# Side-chain swaps in a minibinder against a helix-hairpin-helix protein

The target is a protein from the TACK group of archaea that contains a class 1 helix-hairpin-helix DNA-binding motif. The site is a mostly helical surface of nonpolar side chains bordered by polar ones.

Target sequence: MSEVKTSLLLYDWINEVPENDIVLRYDVGPGDIYALTQVAEWICHAASEIAKVVGFTAHAQRLSALVPRIKWGAKEELLELLQLEGVGRVRARTLYQRGYKGLKDVAEAKLADLIKLPKIGPRVAQKIIDQAQKLLKQSSGAGGI

Starting design: HLTPEELREAQERDERTTTGARRLIVSLAFEGSGPDGAAQEEAFFRLVRRVDLERLRREYAAQ

The 63-residue binder met this surface with two helices and their connecting loop. All structures and binding outcomes here were computed, and none was measured. Each step was made from, and compared with, the best design so far, called the reference.

## 1. T17S

Following T17S, the binder was predicted to bind more strongly. In its first helix, Thr17 had grazed target Thr6 and Leu36, whereas Ser17 grazed only Thr6. These faint contacts did not explain the gain. The swap was carried forward.

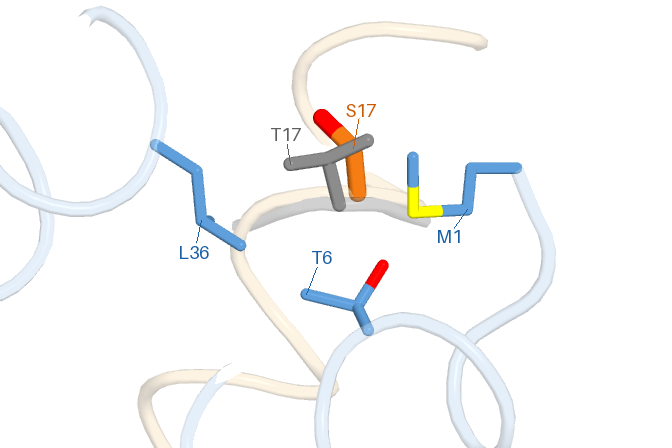
T17S near target Met1, Thr6 and Leu36, with the old side chain gray, the new one orange and target residues blue. These views use one predicted model apiece and draw its polar contacts as dashes; the text goes by what most predictions agree on, which may be fewer bonds.

## 2. F44L+L56V

The modelled complex bearing F44L+L56V was likely tighter than the reference, and both swaps were kept. In the second helix, Leu44 retained the phenylalanine's contacts with target Ile50, Ala51 and Phe56 but gave up Ala47 and Leu63. Val56 still met target Trp42 and added Ala46, while binder Gln63 gained a hydrogen bond to target His45. Smaller nonpolar side chains may have let this helix settle better, though neither swap was tested alone.

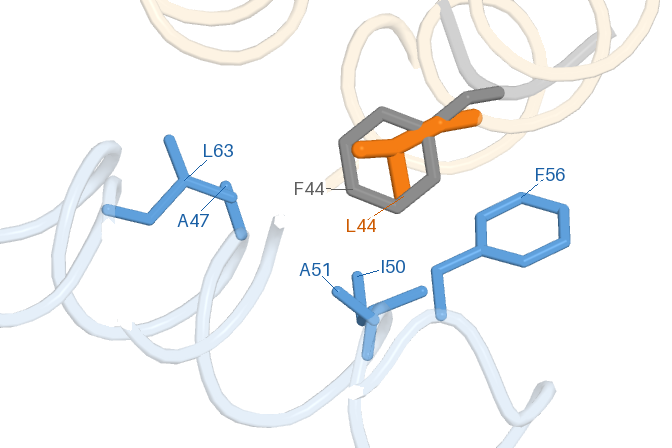
F44L among target Ala47, Ile50, Ala51, Phe56 and Leu63.

## 3. L28M+F30M+Q40R

L28M+F30M+Q40R probably left the binder holding far less tightly, as no reliable binding arrangement was predicted. Leu28 had lain against target Tyr11 and Leu66, Phe30 against Phe56 and His59, and Gln40 against Phe56. Flexible methionines may have filled these places poorly, but the added charge could also have been responsible.

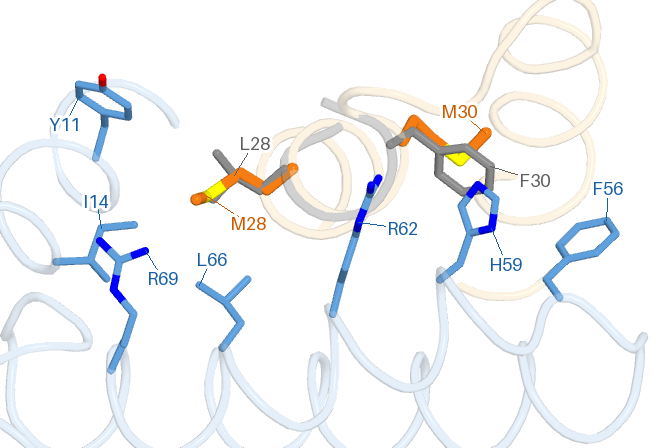
L28M+F30M near target Tyr11, Phe56, His59, Arg62 and Leu66.

## 4. G20A+A21Y+F30V

In the prediction, G20A+A21Y+F30V seemed highly unfavorable to binding. Ala20 touched target Glu3 but lacked the glycine's backbone hydrogen bond to Ser7. Where Ala21 had only brushed the target, Tyr21 pressed on Thr6, Leu10, Ala40 and Ile43 and hydrogen-bonded to the Leu36 backbone. Val30 kept target His59 but lost Phe56. Binder Ile25 also left target Ile70, suggesting that added bulk propped the first helix away.

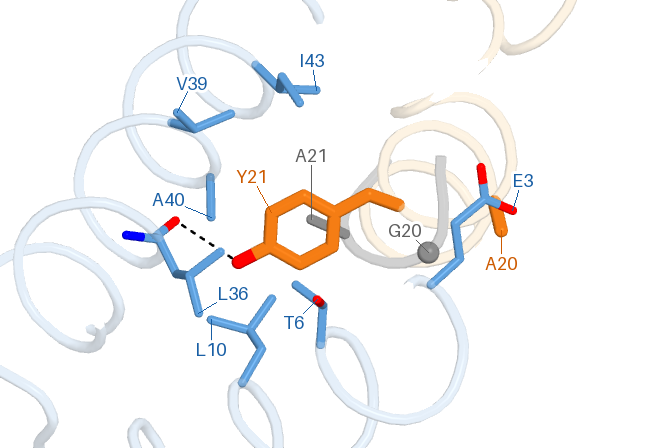
G20A+A21Y near target Glu3, Thr6, Leu10, Leu36, Ala40 and Ile43.

## 5. A21G+Q40N

A21G+Q40N was expected to weaken binding. Gly21 exchanged the alanine's light contacts for a backbone hydrogen bond to target Glu3, and Asn40, like the glutamine, rested on target Phe56. Glycine may have destabilized the first helix, although its effect was not isolated.

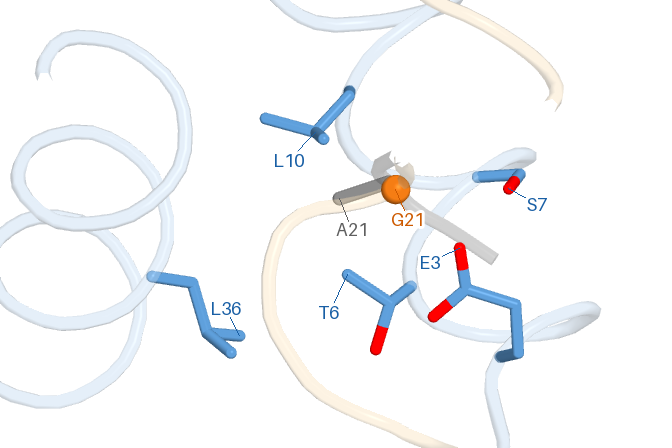
A21G near target Glu3, Thr6, Ser7, Leu10 and Leu36.

## 6. R22V+L47R

After R22V+L47R, predicted binding was far weaker, and the binder could not be placed with confidence. Arg22 had leaned on target Ile43, and Leu47 on target Ile50. A charge facing nonpolar Ile50 was a plausible cause, but this step could not separate the swaps.

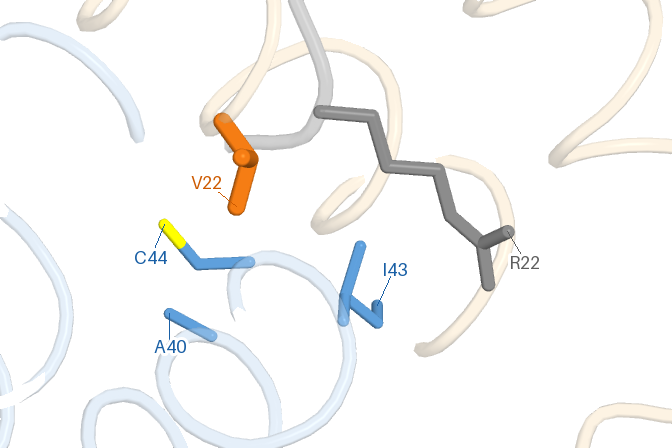
R22V near target Ala40, Ile43 and Cys44.

## 7. R13E

The computed complex bearing R13E was likely about as tight as the reference. Neither side chain at this first-helix position touched the target steadily, which may explain why reversing the charge mattered little. The hydrogen bond from binder Gln63 to target His45 lapsed without evident cost. The swap was not kept.

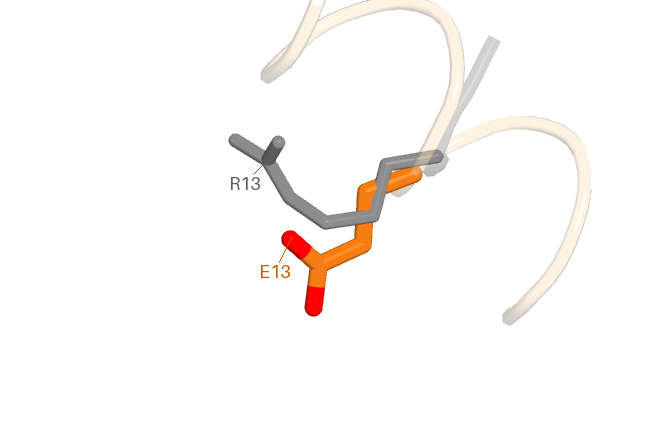
R13E, with no target residue close enough to be drawn.

## 8. L24F+A29E

L24F+A29E probably made binding far looser, according to the prediction. Phe24 kept the leucine's contacts with target Ser7, Leu10 and Tyr11 and reached Ile14 and Ile70. Glu29 stayed on target Leu63, hydrogen-bonded to His59 and replaced the alanine's backbone bond to Arg62 with a salt bridge. However, binder Ile25 lost target Leu10 and Ile70, so the larger side chains may have displaced existing packing.

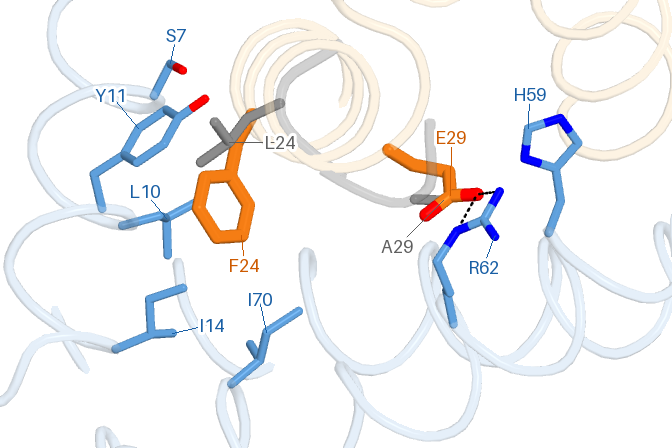
L24F+A29E near target Ser7, Leu10, Tyr11, Ile14, His59, Arg62 and Ile70.

## 9. Q40E

Placed in the reference, Q40E seemed inconsequential for predicted binding and was not retained. In the second helix, Glu40 rested on target Phe56 just as Gln40 had. The two share a length and shape, which apparently mattered more here than the added charge.

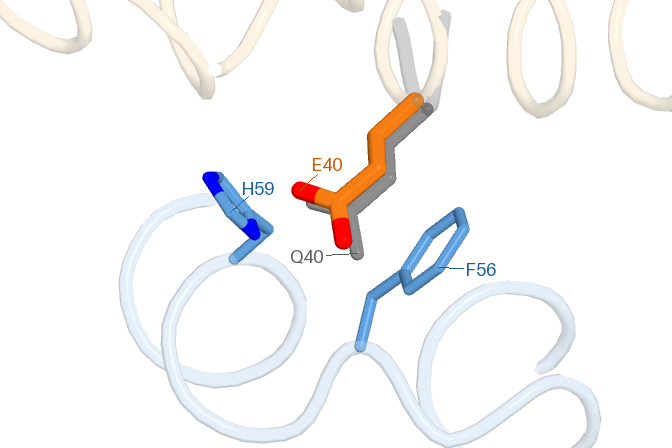
Q40E beside target Phe56 and His59.

## 10. A29L

A29L was expected to weaken binding severely, and no dependable complex emerged. Near the end of the first helix, Ala29 had sat against target Leu63 with its backbone hydrogen-bonded to Arg62. So close an approach probably left no room for leucine, consistent with the result for glutamate in step 8.

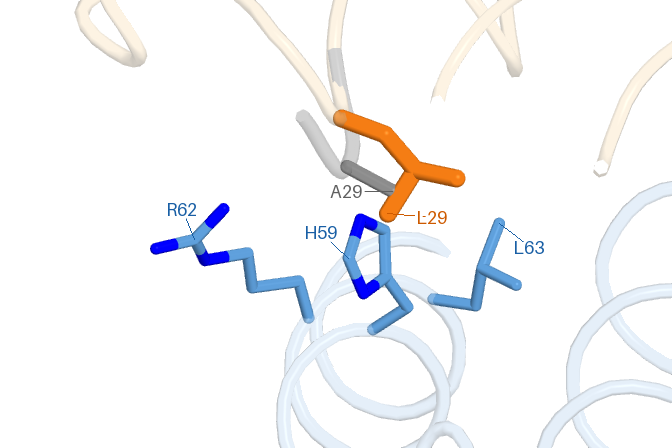
A29L beside target His59, Arg62 and Leu63.

## 11. R22M+S33E+D52A

With R22M+S33E+D52A, the binder was predicted to bind more strongly, and all three swaps entered the reference. Met22 kept the arginine's contact with target Ile43. In the loop, Glu33 preserved the serine's hydrogen bond to target His59, packed against that ring and added a salt bridge to Arg62. Asp52 had made no lasting contact, whereas Ala52 met target Trp42, as did binder Arg55. Charge pairing and nonpolar packing could both have contributed.

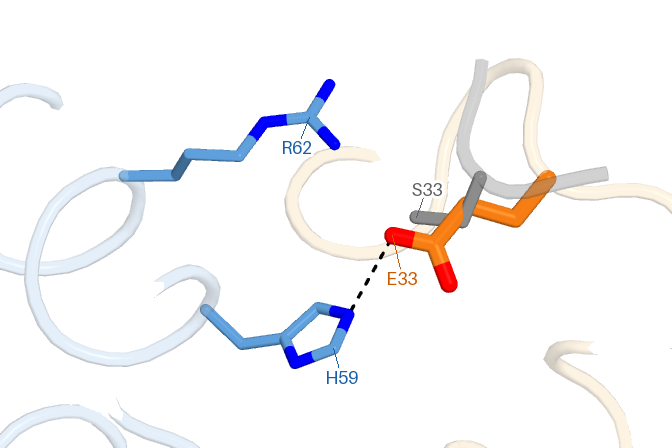
S33E beside target His59 and Arg62.

## 12. I25W

The modelled complex bearing I25W was likely far looser than the reference. From the first helix, Ile25 had nestled among target Ala40, Ile43, Cys44 and Ile70, of which Trp25 retained only Cys44. The indole ring was probably too large for this nonpolar pocket.

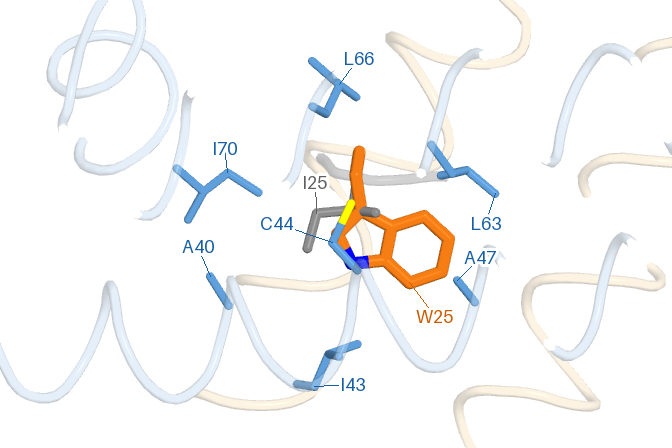
I25W among target Ala40, Ile43, Cys44 and Ile70.

## 13. M22F+F30P+Q40D

M22F+F30P+Q40D probably loosened the binder's predicted grip greatly. Phe22 only skimmed target Ile43, position 30 moved from target His59 to Arg62, and Asp40 stayed on target Phe56. Binder Gly20 lost its bond to target Ser7, and Ile25 lost target Ala40 and Ile70. Proline may have distorted the end of the first helix, though no swap could be singled out.

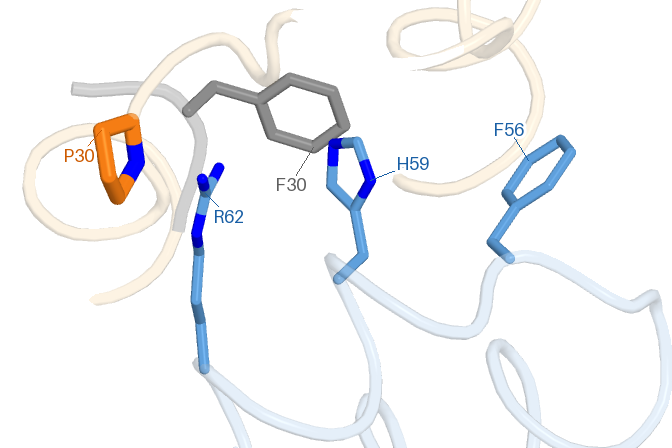
F30P near target Phe56, His59 and Arg62.

## 14. L24Y+L44M+R55A

L24Y+L44M+R55A appeared highly unfavorable to computed binding and gave no trustworthy placement. The swaps altered both helices at once: Leu24 had covered target Ser7, Leu10 and Tyr11, Leu44 had met Ile50, Ala51 and Phe56, and Arg55 had lain on Trp42. Any of these changes could have been responsible.

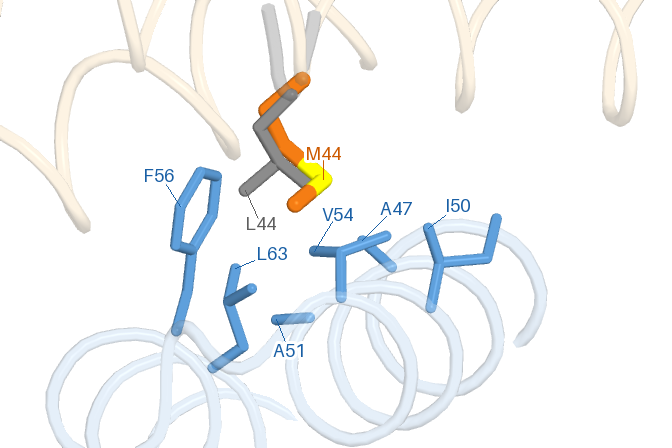
L44M among target Ile50, Ala51, Val54 and Phe56.

## 15. L24T+V48F

L24T+V48F was expected to weaken binding greatly. Thr24 hydrogen-bonded to target Ser7 and still touched Leu10 and Tyr11, while Phe48 extended from the valine's partner, target Ala47, to Ile50 and Leu63. Binder Leu44 lost target Ile50 and Ala51, and Gly20 lost its bond to target Ser7. The ring may have crowded Leu44, and threonine offered less nonpolar surface than leucine.

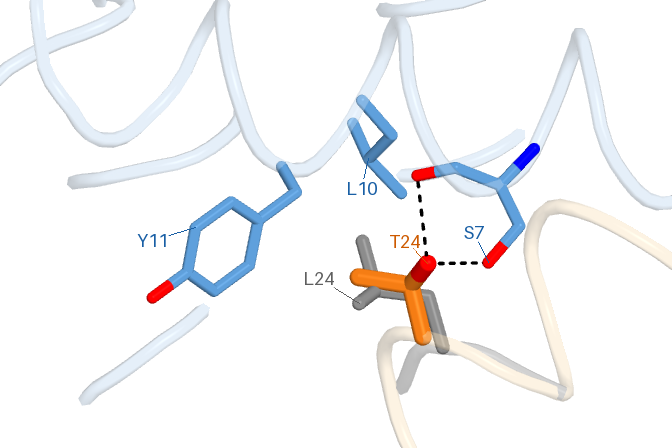
L24T beside target Ser7, Leu10 and Tyr11.

## 16. M22V

Following M22V, predicted binding was stronger, and this design became the reference. Val22 kept the contact with target Ile43, which binder Ala52 now also reached, and binder Ser17 gained a hydrogen bond to target Thr6. A compact side chain may have allowed a closer fit. The result also pointed to L47R as the likelier cause in step 6, although the background differed.

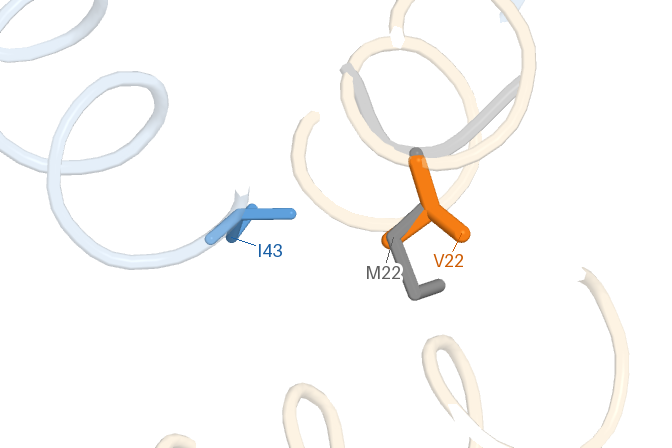
M22V beside target Ile43.

## 17. S17A

The computed complex bearing S17A was likely no different in strength from the reference, which kept its serine. Ala17 gave up the hydrogen bond to target Thr6 and only brushed Met1 and Thr6. Together with step 1, this suggested that small size mattered more than the hydroxyl.

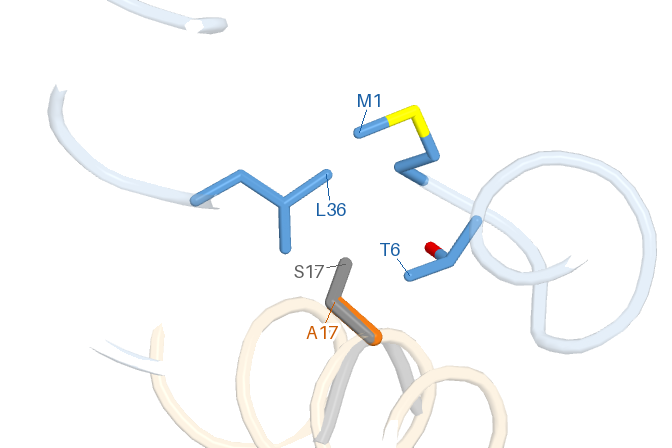
S17A near target Met1, Thr6 and Leu36.

## 18. L24Y

L24Y probably left the binder far less tightly bound in the prediction. Tyr24 kept target Ser7 but lost Leu10 and Tyr11, and the binder shifted, breaking the hydrogen bonds from Ser17 to target Thr6 and from Gly20 to target Ser7. The ring apparently did not fit the leucine's place, and this swap alone could have accounted for step 14.

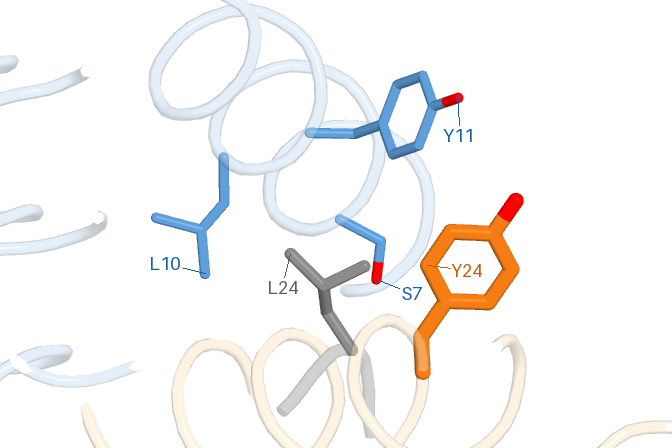
L24Y beside target Ser7, Leu10 and Tyr11.

## What the predictions favored

The best design came from step 16 and carried T17S+R22V+S33E+F44L+D52A+L56V. Its interface was modelled with confidence, and it was predicted to bind far better than the start.

Final design: HLTPEELREAQERDERSTTGAVRLIVSLAFEGEGPDGAAQEEALFRLVRRVALERVRREYAAQ

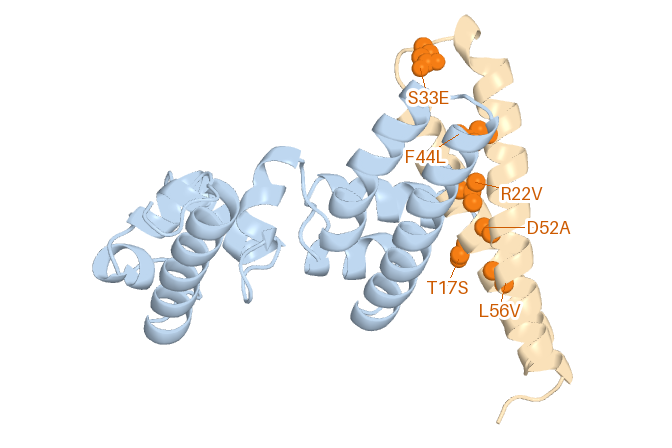
The final complex, with the target pale blue, the binder pale orange and side chains that differ from the start as orange spheres.

In the binder's first helix, the predictions favored medium-sized aliphatic side chains: Leu24 on target Leu10 and Tyr11, Ile25 in the pocket of Ala40, Ile43, Cys44 and Ile70, Leu28 on Tyr11 and Leu66, and the smaller Val22 on Ile43. Small residues suited the close approaches at binder positions 17, 20, 21 and 29, with the Gly20 and Ala29 backbones bonding to target Ser7 and Arg62.

In the second helix, Leu44, Leu47, Val48 and Val51 gathered around target Ile50, with Ala52 on target Ile43 and Arg55 on target Trp42. Near the loop, the favored design placed Phe30 on target His59 and the acidic Glu33 by His59 and Arg62, while position 40 accepted glutamine or glutamate.

The predictions argued most clearly against tyrosine at binder position 24, tryptophan at 25 and leucine at 29. Swaps made only in combination also cautioned against rings at 21 and 48, a charge at 47 and replacing Phe30. Overall, they favored compact nonpolar side chains that preserved the existing fit over larger ones that reached further.